The binder covers a patch of an excisionase family DNA binding protein from Actinomycetes. The patch takes in the end of one helix, the acidic loop that follows it, an arginine on a nearby strand and one face of a later helix.

Target sequence: MTASTDYATDDRSPQHQPHDGSSRQVSTTEEVAATPLLLLTVEQAAKRLGIGRTTCYALVSSGEIESVPVGRLRRIPAECISEYVNRLRAAARTTNQAA

The binder is a nanobody (VHH) that meets this surface with its CDR2 and CDR3 loops.

Starting sequence: QVQLVESGGGLVQAGGSLRLSCAASGLTVSKAAMAWFRRAPGKEREFVAAIGMFIGVPYYADSVKGRFTISRDHAKNTVSLQMNSLRPEDTAVYYCAARTEPIYRYLKYEEHYDYWGQGTRVTVSA

Residues are numbered sequentially along each chain, not by an antibody scheme. Every structure and binding outcome here is predicted rather than measured. Each design is built on, and compared with, the best so far, called the incumbent.

## Design 1: F54I

In CDR2, binder F54 rests on T55, A58 and L59 of the target's earlier helix, and its backbone hydrogen-bonds to target E64. Consider F54I, which is predicted to improve binding. Isoleucine gives up T55, keeps the other contacts and adds packing on target S62 and E64. The backbones of binder M53 and I103 also gain hydrogen bonds to the target loop. The smaller side chain probably lets the binder settle closer. F54I is carried forward.

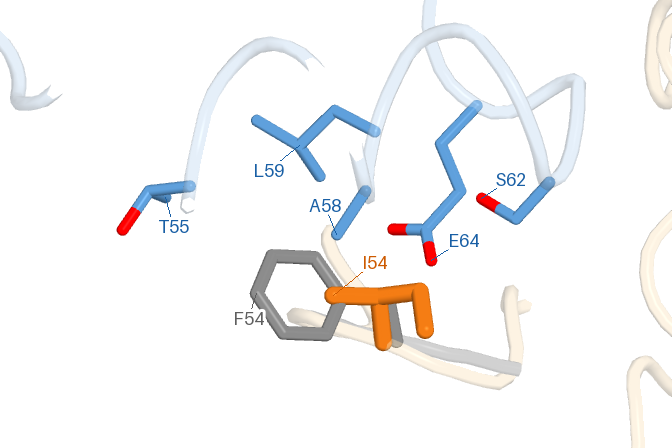
F54I, with the old side chain in gray, the new one in orange and target T55, A58, L59, S62 and E64 in blue. Only one of the repeated predictions is pictured each time, with dashes for its possible hydrogen bonds; the text goes by what most predictions agree on, which may be fewer bonds.

## Design 2: Y59E

Binder Y59 lies against target R87 on the later helix. With Y59E, predicted binding deteriorates sharply relative to the incumbent. The binder cannot be placed reliably, so there are no new contacts to read. Glutamate might seem a natural partner for arginine, but this position appears to need nonpolar packing more than an opposite charge.

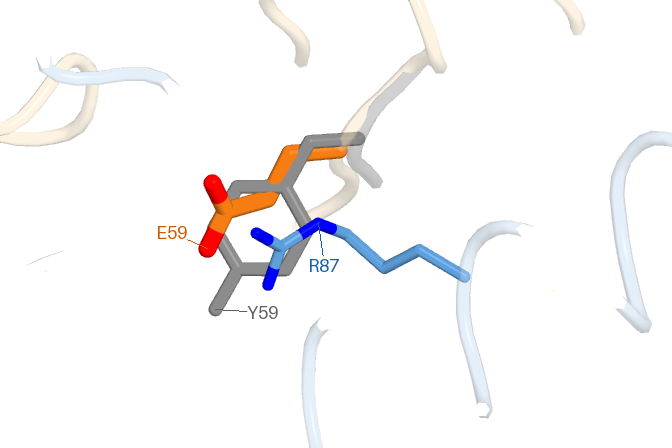
Y59E beside target R87.

## Design 3: I103T and Y106F

In CDR3, binder I103 makes backbone-to-backbone hydrogen bonds with target S61 and G63, while binder Y106 leans on target I65 and E66. With I103T and Y106F together, predicted affinity is greatly improved.

T103 keeps both bonds, and F106 extends its packing to target E64 and R87. Binder Y59 now touches target E83 and binder Y104 hydrogen-bonds to target Y57, although binder V57 loses a backbone bond to R87. Shedding the hydroxyl may help the ring fit between loop and helix, but neither substitution can be credited alone. Both join F54I in the incumbent.

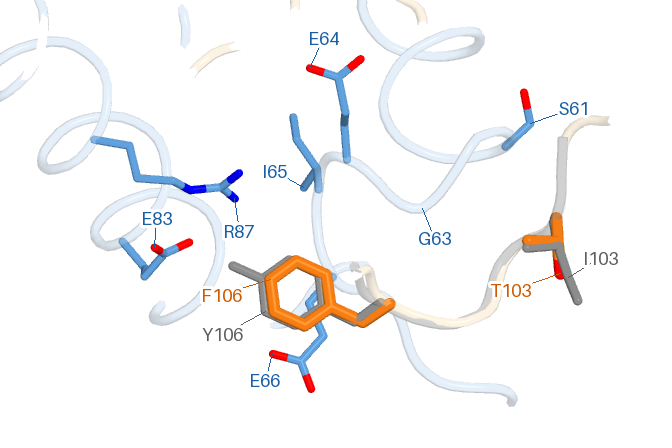
I103T and Y106F among target S61, G63, E64, I65, E66, E83 and R87.

## Design 4: Y104G

Binder Y104 hydrogen-bonds to target Y57 and covers target V60, S61 and R74. Taken alone, Y104G is expected to bind less tightly than the incumbent. Glycine makes backbone hydrogen bonds to S61 and R74, but the side-chain contacts vanish and binder T103 loses its bond to target G63. Lost packing and a floppier loop are both plausible causes.

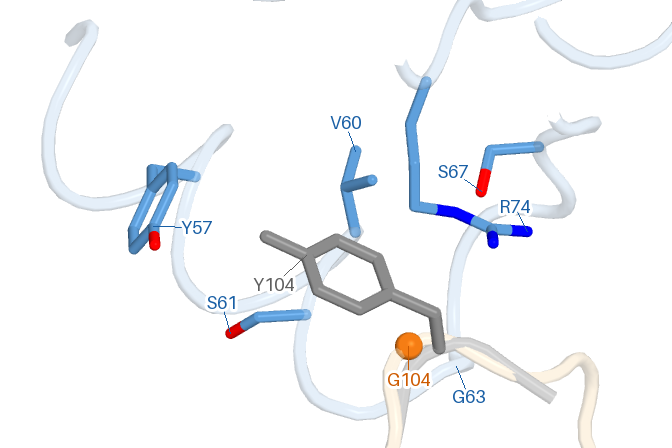
Y104G with target Y57, V60, S61 and R74.

## Design 5: I55H and Y59R

Binder I55 touches target L59 and bonds through its backbone to target E64; binder Y59 packs against target E83 and R87. According to the prediction, the variant with I55H and Y59R binds far worse than the incumbent. H55 keeps the old contacts and adds a hydrogen bond to target Y84, while binder G56 loses its bond to E64. R59 brings a positive charge close to target R87. Repulsion is a likely contributor, though the histidine may share the blame.

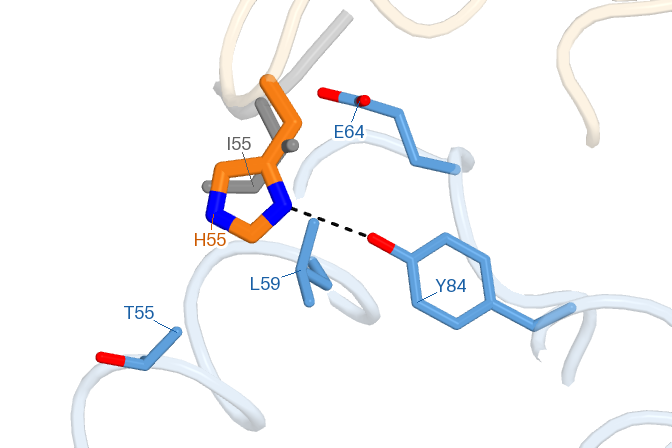
I55H with target T55, L59, E64 and Y84.

## Design 6: G52R

Binder G52 only grazes target E64. For G52R, the computed binding verdict is strongly unfavorable, and no dependable pose emerges. There is probably too little room for arginine at the base of CDR2, whatever attraction it might offer the glutamate.

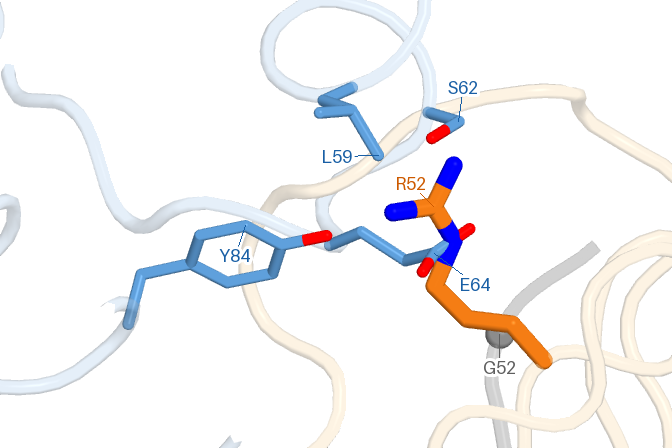
G52R laid onto the incumbent's pose, with target L59, S62, E64 and Y84.

## Design 7: F106G

Binder F106 spans target E64, I65, E66 and R87. Consider F106G, which worsens modelled binding. Glycine merely brushes target G63, and a new hydrogen bond from binder Y109 to target E66 apparently cannot make up for the ring's packing.

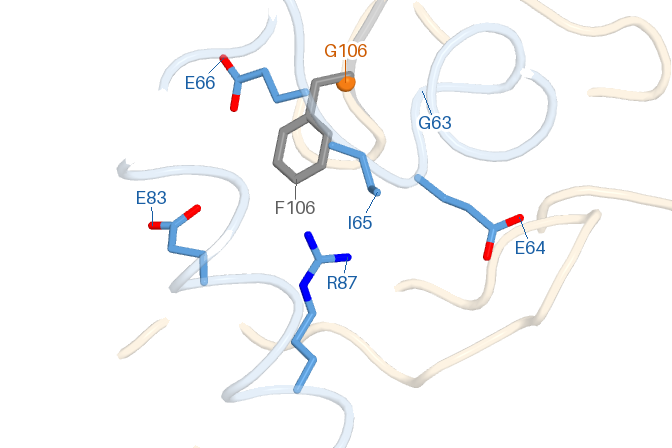
F106G with target G63, E64, I65, E66 and R87.

## Design 8: Y104S

Y104S replaces the binder ring that meets target Y57, V60, S61 and R74. Relative to the incumbent, predicted binding is essentially unchanged. Serine still packs against S61 and R74 and hydrogen-bonds to both. Set beside glycine, this suggests that even a small side chain is enough here. A tie leaves the incumbent in place.

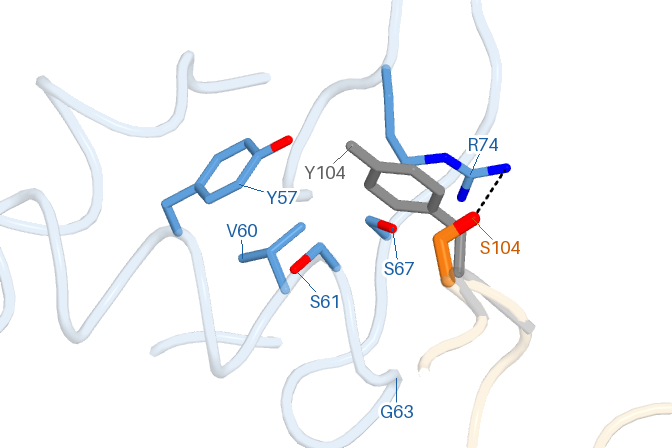
Y104S with target Y57, V60, S61 and R74.

## Design 9: T103S and Y104P

Binder T103 holds target S61 and G63 through its backbone, next to Y104 on target Y57, V60, S61 and R74. With T103S and Y104P, computed affinity is about maintained. S103 keeps both backbone bonds, and proline still rests on S61 and R74. That contact, or proline's stiffness, may supply what glycine lacks. Neither substitution is kept.

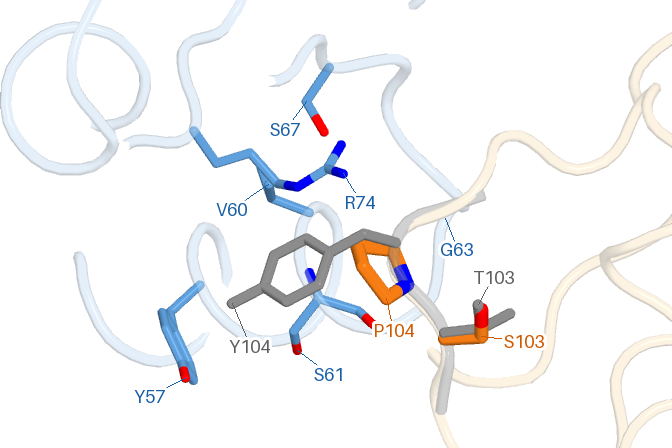
T103S and Y104P with target Y57, V60, S61, G63 and R74.

## Design 10: V57L

Binder V57 sits against target R87 and L88. On its own, V57L is predicted to bind less tightly than the incumbent. Leucine reaches target Y84 as well, and both its backbone and that of binder P58 bond to R87, while binder M53 leaves target S62. These contacts do not readily explain the result; perhaps the longer side chain shifts CDR2.

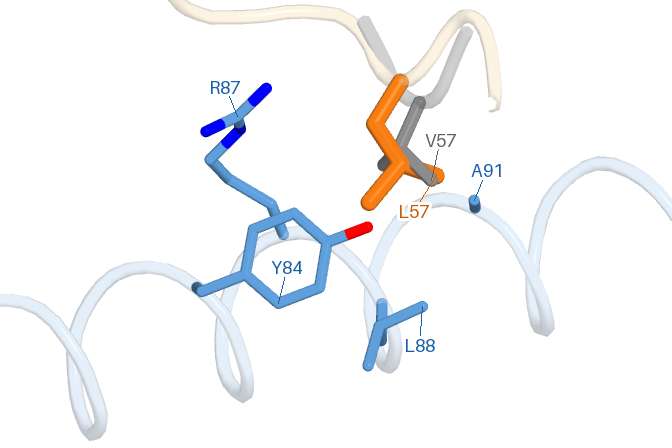
V57L with target Y84, R87, L88 and A91.

## Design 11: H112Q

Binder H112, late in CDR3, makes only glancing contact with target S62 and G63. According to the prediction, H112Q binds worse than the incumbent. Glutamine still skims S62, and binder L107 gains packing on G63. Such small differences leave the outcome unexplained, though histidine may help support the shape of CDR3.

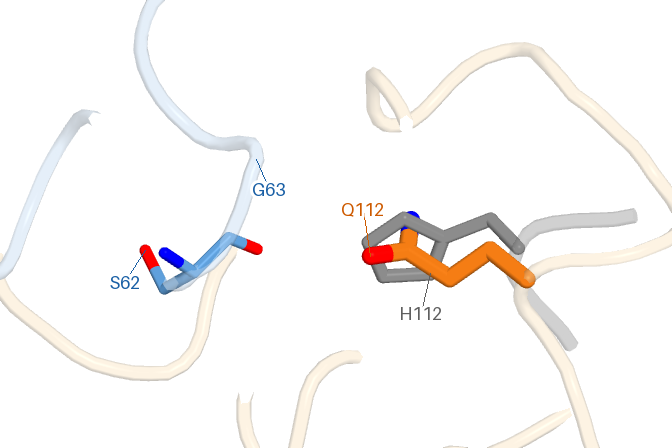
H112Q near target S62 and G63.

## Design 12: Y59L

Binder Y59 lies across target E83 and R87. For Y59L, the predicted binding verdict is neutral. Leucine loses E83 but stays on R87, which gains hydrogen bonds from the backbones of binder V57 and P58. A nonpolar surface against the arginine seems sufficient without an aromatic ring. The incumbent retains tyrosine.

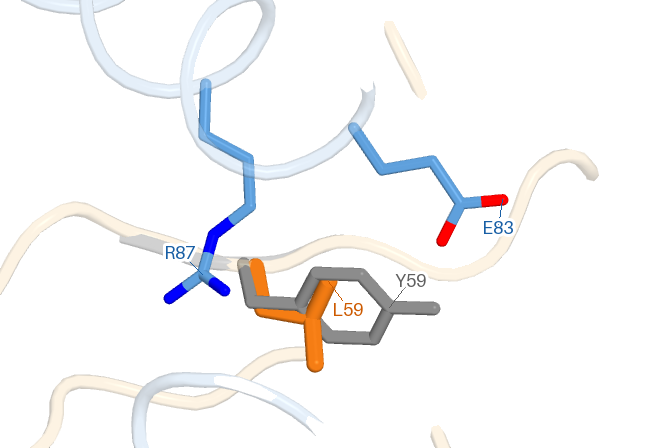
Y59L beside target E83 and R87.

## Design 13: G52L and R105N

Binder G52 and R105 lightly touch target E64 and G63, respectively. Consider G52L with R105N, a pair predicted to worsen binding greatly. The complex has no trustworthy pose. Crowding at position 52 would agree with G52R, but an effect of losing R105 cannot be excluded.

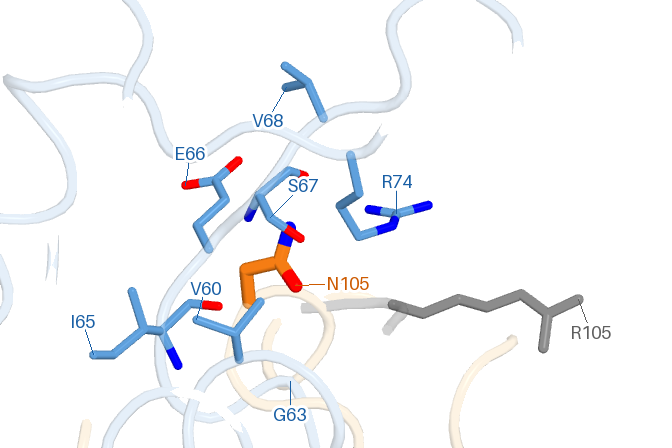
R105N laid onto the incumbent's pose, with target V60, G63, I65, E66, S67, V68 and R74.

## Design 14: G56Y and F106W

The backbone of binder G56 hydrogen-bonds to target E64, and binder F106 covers target E64, I65, E66 and R87. With G56Y and F106W, modelled binding deteriorates severely. Y56 makes no lasting contact with the target, and W106 trades R87 for target G63. The CDR2 turn may need glycine's backbone freedom, or tryptophan may fit poorly; the two effects are not separated.

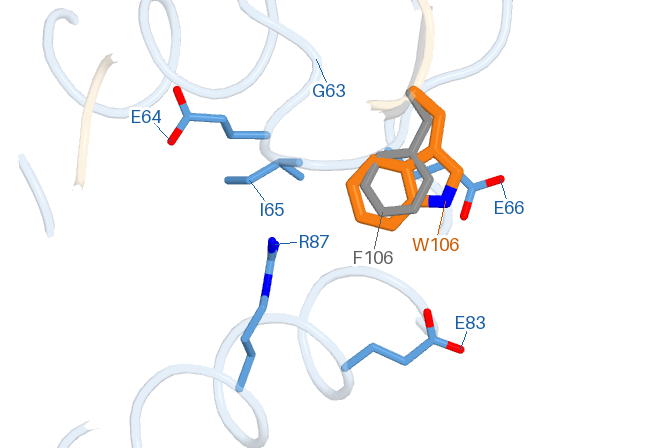
F106W with target G63, E64, I65, E66 and R87.

## Design 15: Y59L and Y104F

Binder Y59 touches target E83 and R87, while binder Y104 bonds to target Y57 and lies over V60, S61 and R74. With Y59L and Y104F, expected affinity stays about level. Leucine keeps R87, and phenylalanine keeps the ring's contacts, now packing against Y57. The lost hydrogen bond therefore looks dispensable. The incumbent stands.

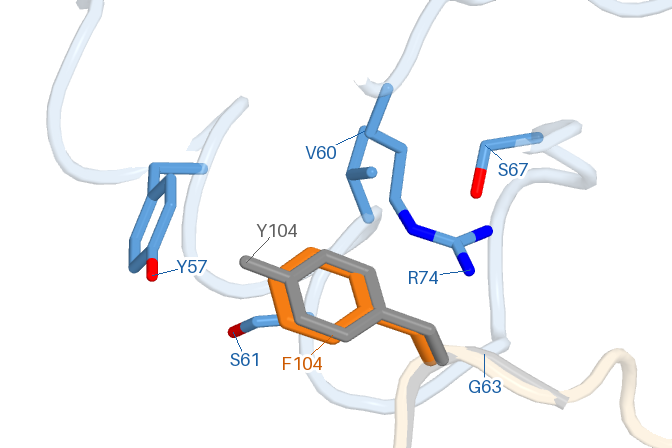
Y104F with target Y57, V60, S61 and R74.

## Design 16: Y59N

Y59N puts a small amide where the binder's tyrosine meets target E83 and R87. Taken alone, it is expected to bind less tightly than the incumbent. Asparagine touches only R87, while binder M53 and F106 lose packing on target S62 and E64, respectively. Since the similarly sized leucine is tolerated, polarity is the likelier problem.

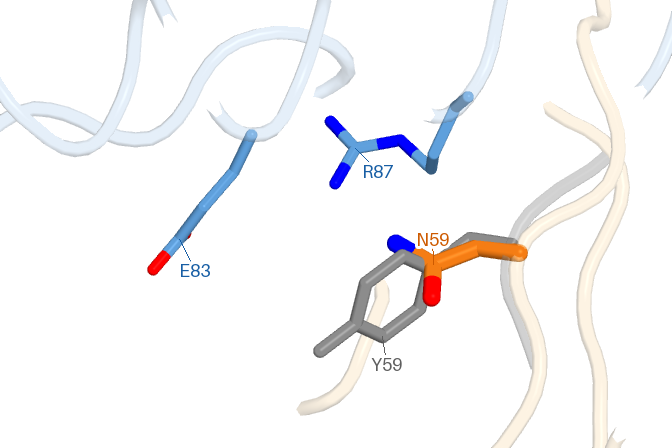
Y59N beside target E83 and R87.

## Design 17: Y104W and H112N

Binder Y104 contacts target Y57, V60, S61 and R74, and binder H112 just reaches target S62 and G63. According to the prediction, Y104W with H112N binds worse than the incumbent. Tryptophan packs against all of tyrosine's partners and adds backbone bonds to target S61, S67 and R74, whereas N112 has no stable contact. Losing histidine may be the cost, as with H112Q, but tryptophan is not tested alone.

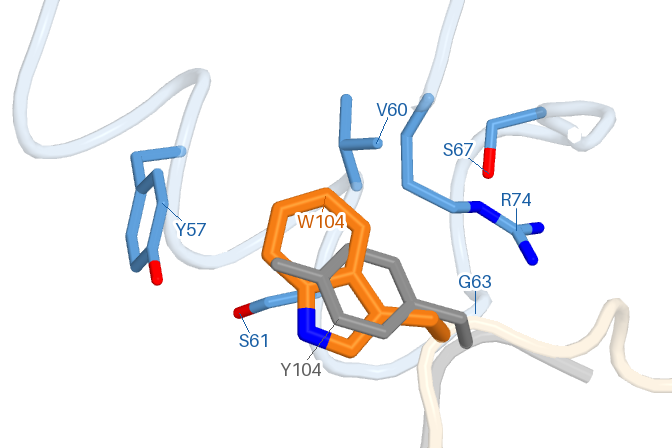
Y104W with target Y57, V60, S61, S67 and R74.

## Design 18: M53G and Y59F

Binder M53 rests on target S62 and bonds through its backbone to target E64; binder Y59 meets target E83 and R87. For M53G with Y59F, the computed binding verdict is strongly unfavorable. G53 keeps the bond but loses the packing, and F59 retains only R87. Because position 59 accepts leucine, suspicion falls on glycine loosening CDR2, though the pair cannot prove it.

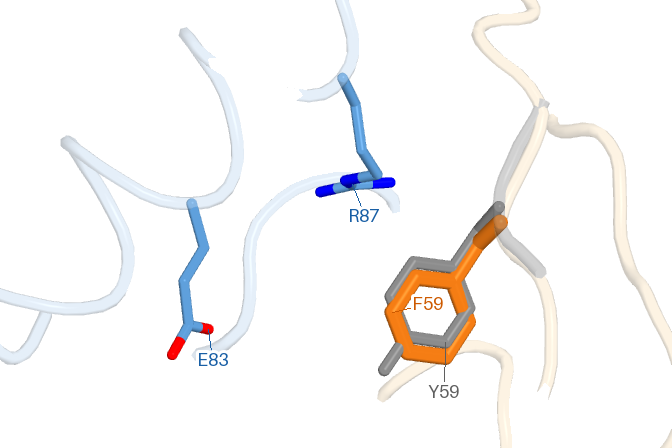
Y59F beside target E83 and R87.

## What the target wants

The best of the series is design 3, which carries F54I, I103T and Y106F. It is predicted to bind far better than the start, with a confidently modelled interface.

Final sequence: QVQLVESGGGLVQAGGSLRLSCAASGLTVSKAAMAWFRRAPGKEREFVAAIGMIIGVPYYADSVKGRFTISRDHAKNTVSLQMNSLRPEDTAVYYCAARTEPTYRFLKYEEHYDYWGQGTRVTVSA

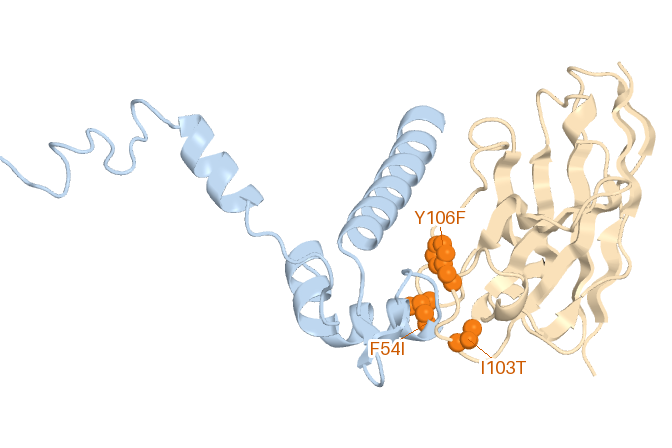
The whole final complex, with the target in pale blue, the binder in pale orange and the side chains from F54I, I103T and Y106F as orange spheres.

The predictions favor a binder that grips the target loop with its backbone. Binder residues 53 to 56 hydrogen-bond to target E64, while binder T103 pairs with target S61 and G63, and binder L107 with G63.

Around these bonds, they favor nonpolar side chains of fitting size. On the earlier helix, that means binder M53, I55 and isoleucine over phenylalanine at 54. On the later helix, it means valine over leucine at binder position 57, and tyrosine or leucine at 59 against target R87. Phenylalanine at binder position 106, favored together with threonine at 103, bridges the loop and that helix. Position 104 is permissive, accepting serine and, in paired substitutions, proline or phenylalanine.

The predictions argue against glycine at binder positions 104 and 106, charged or small polar residues at 59, bulk at 52 and replacement of H112. With less certainty, since the evidence comes from pairs, they also favor leaving M53 and G56 as they are.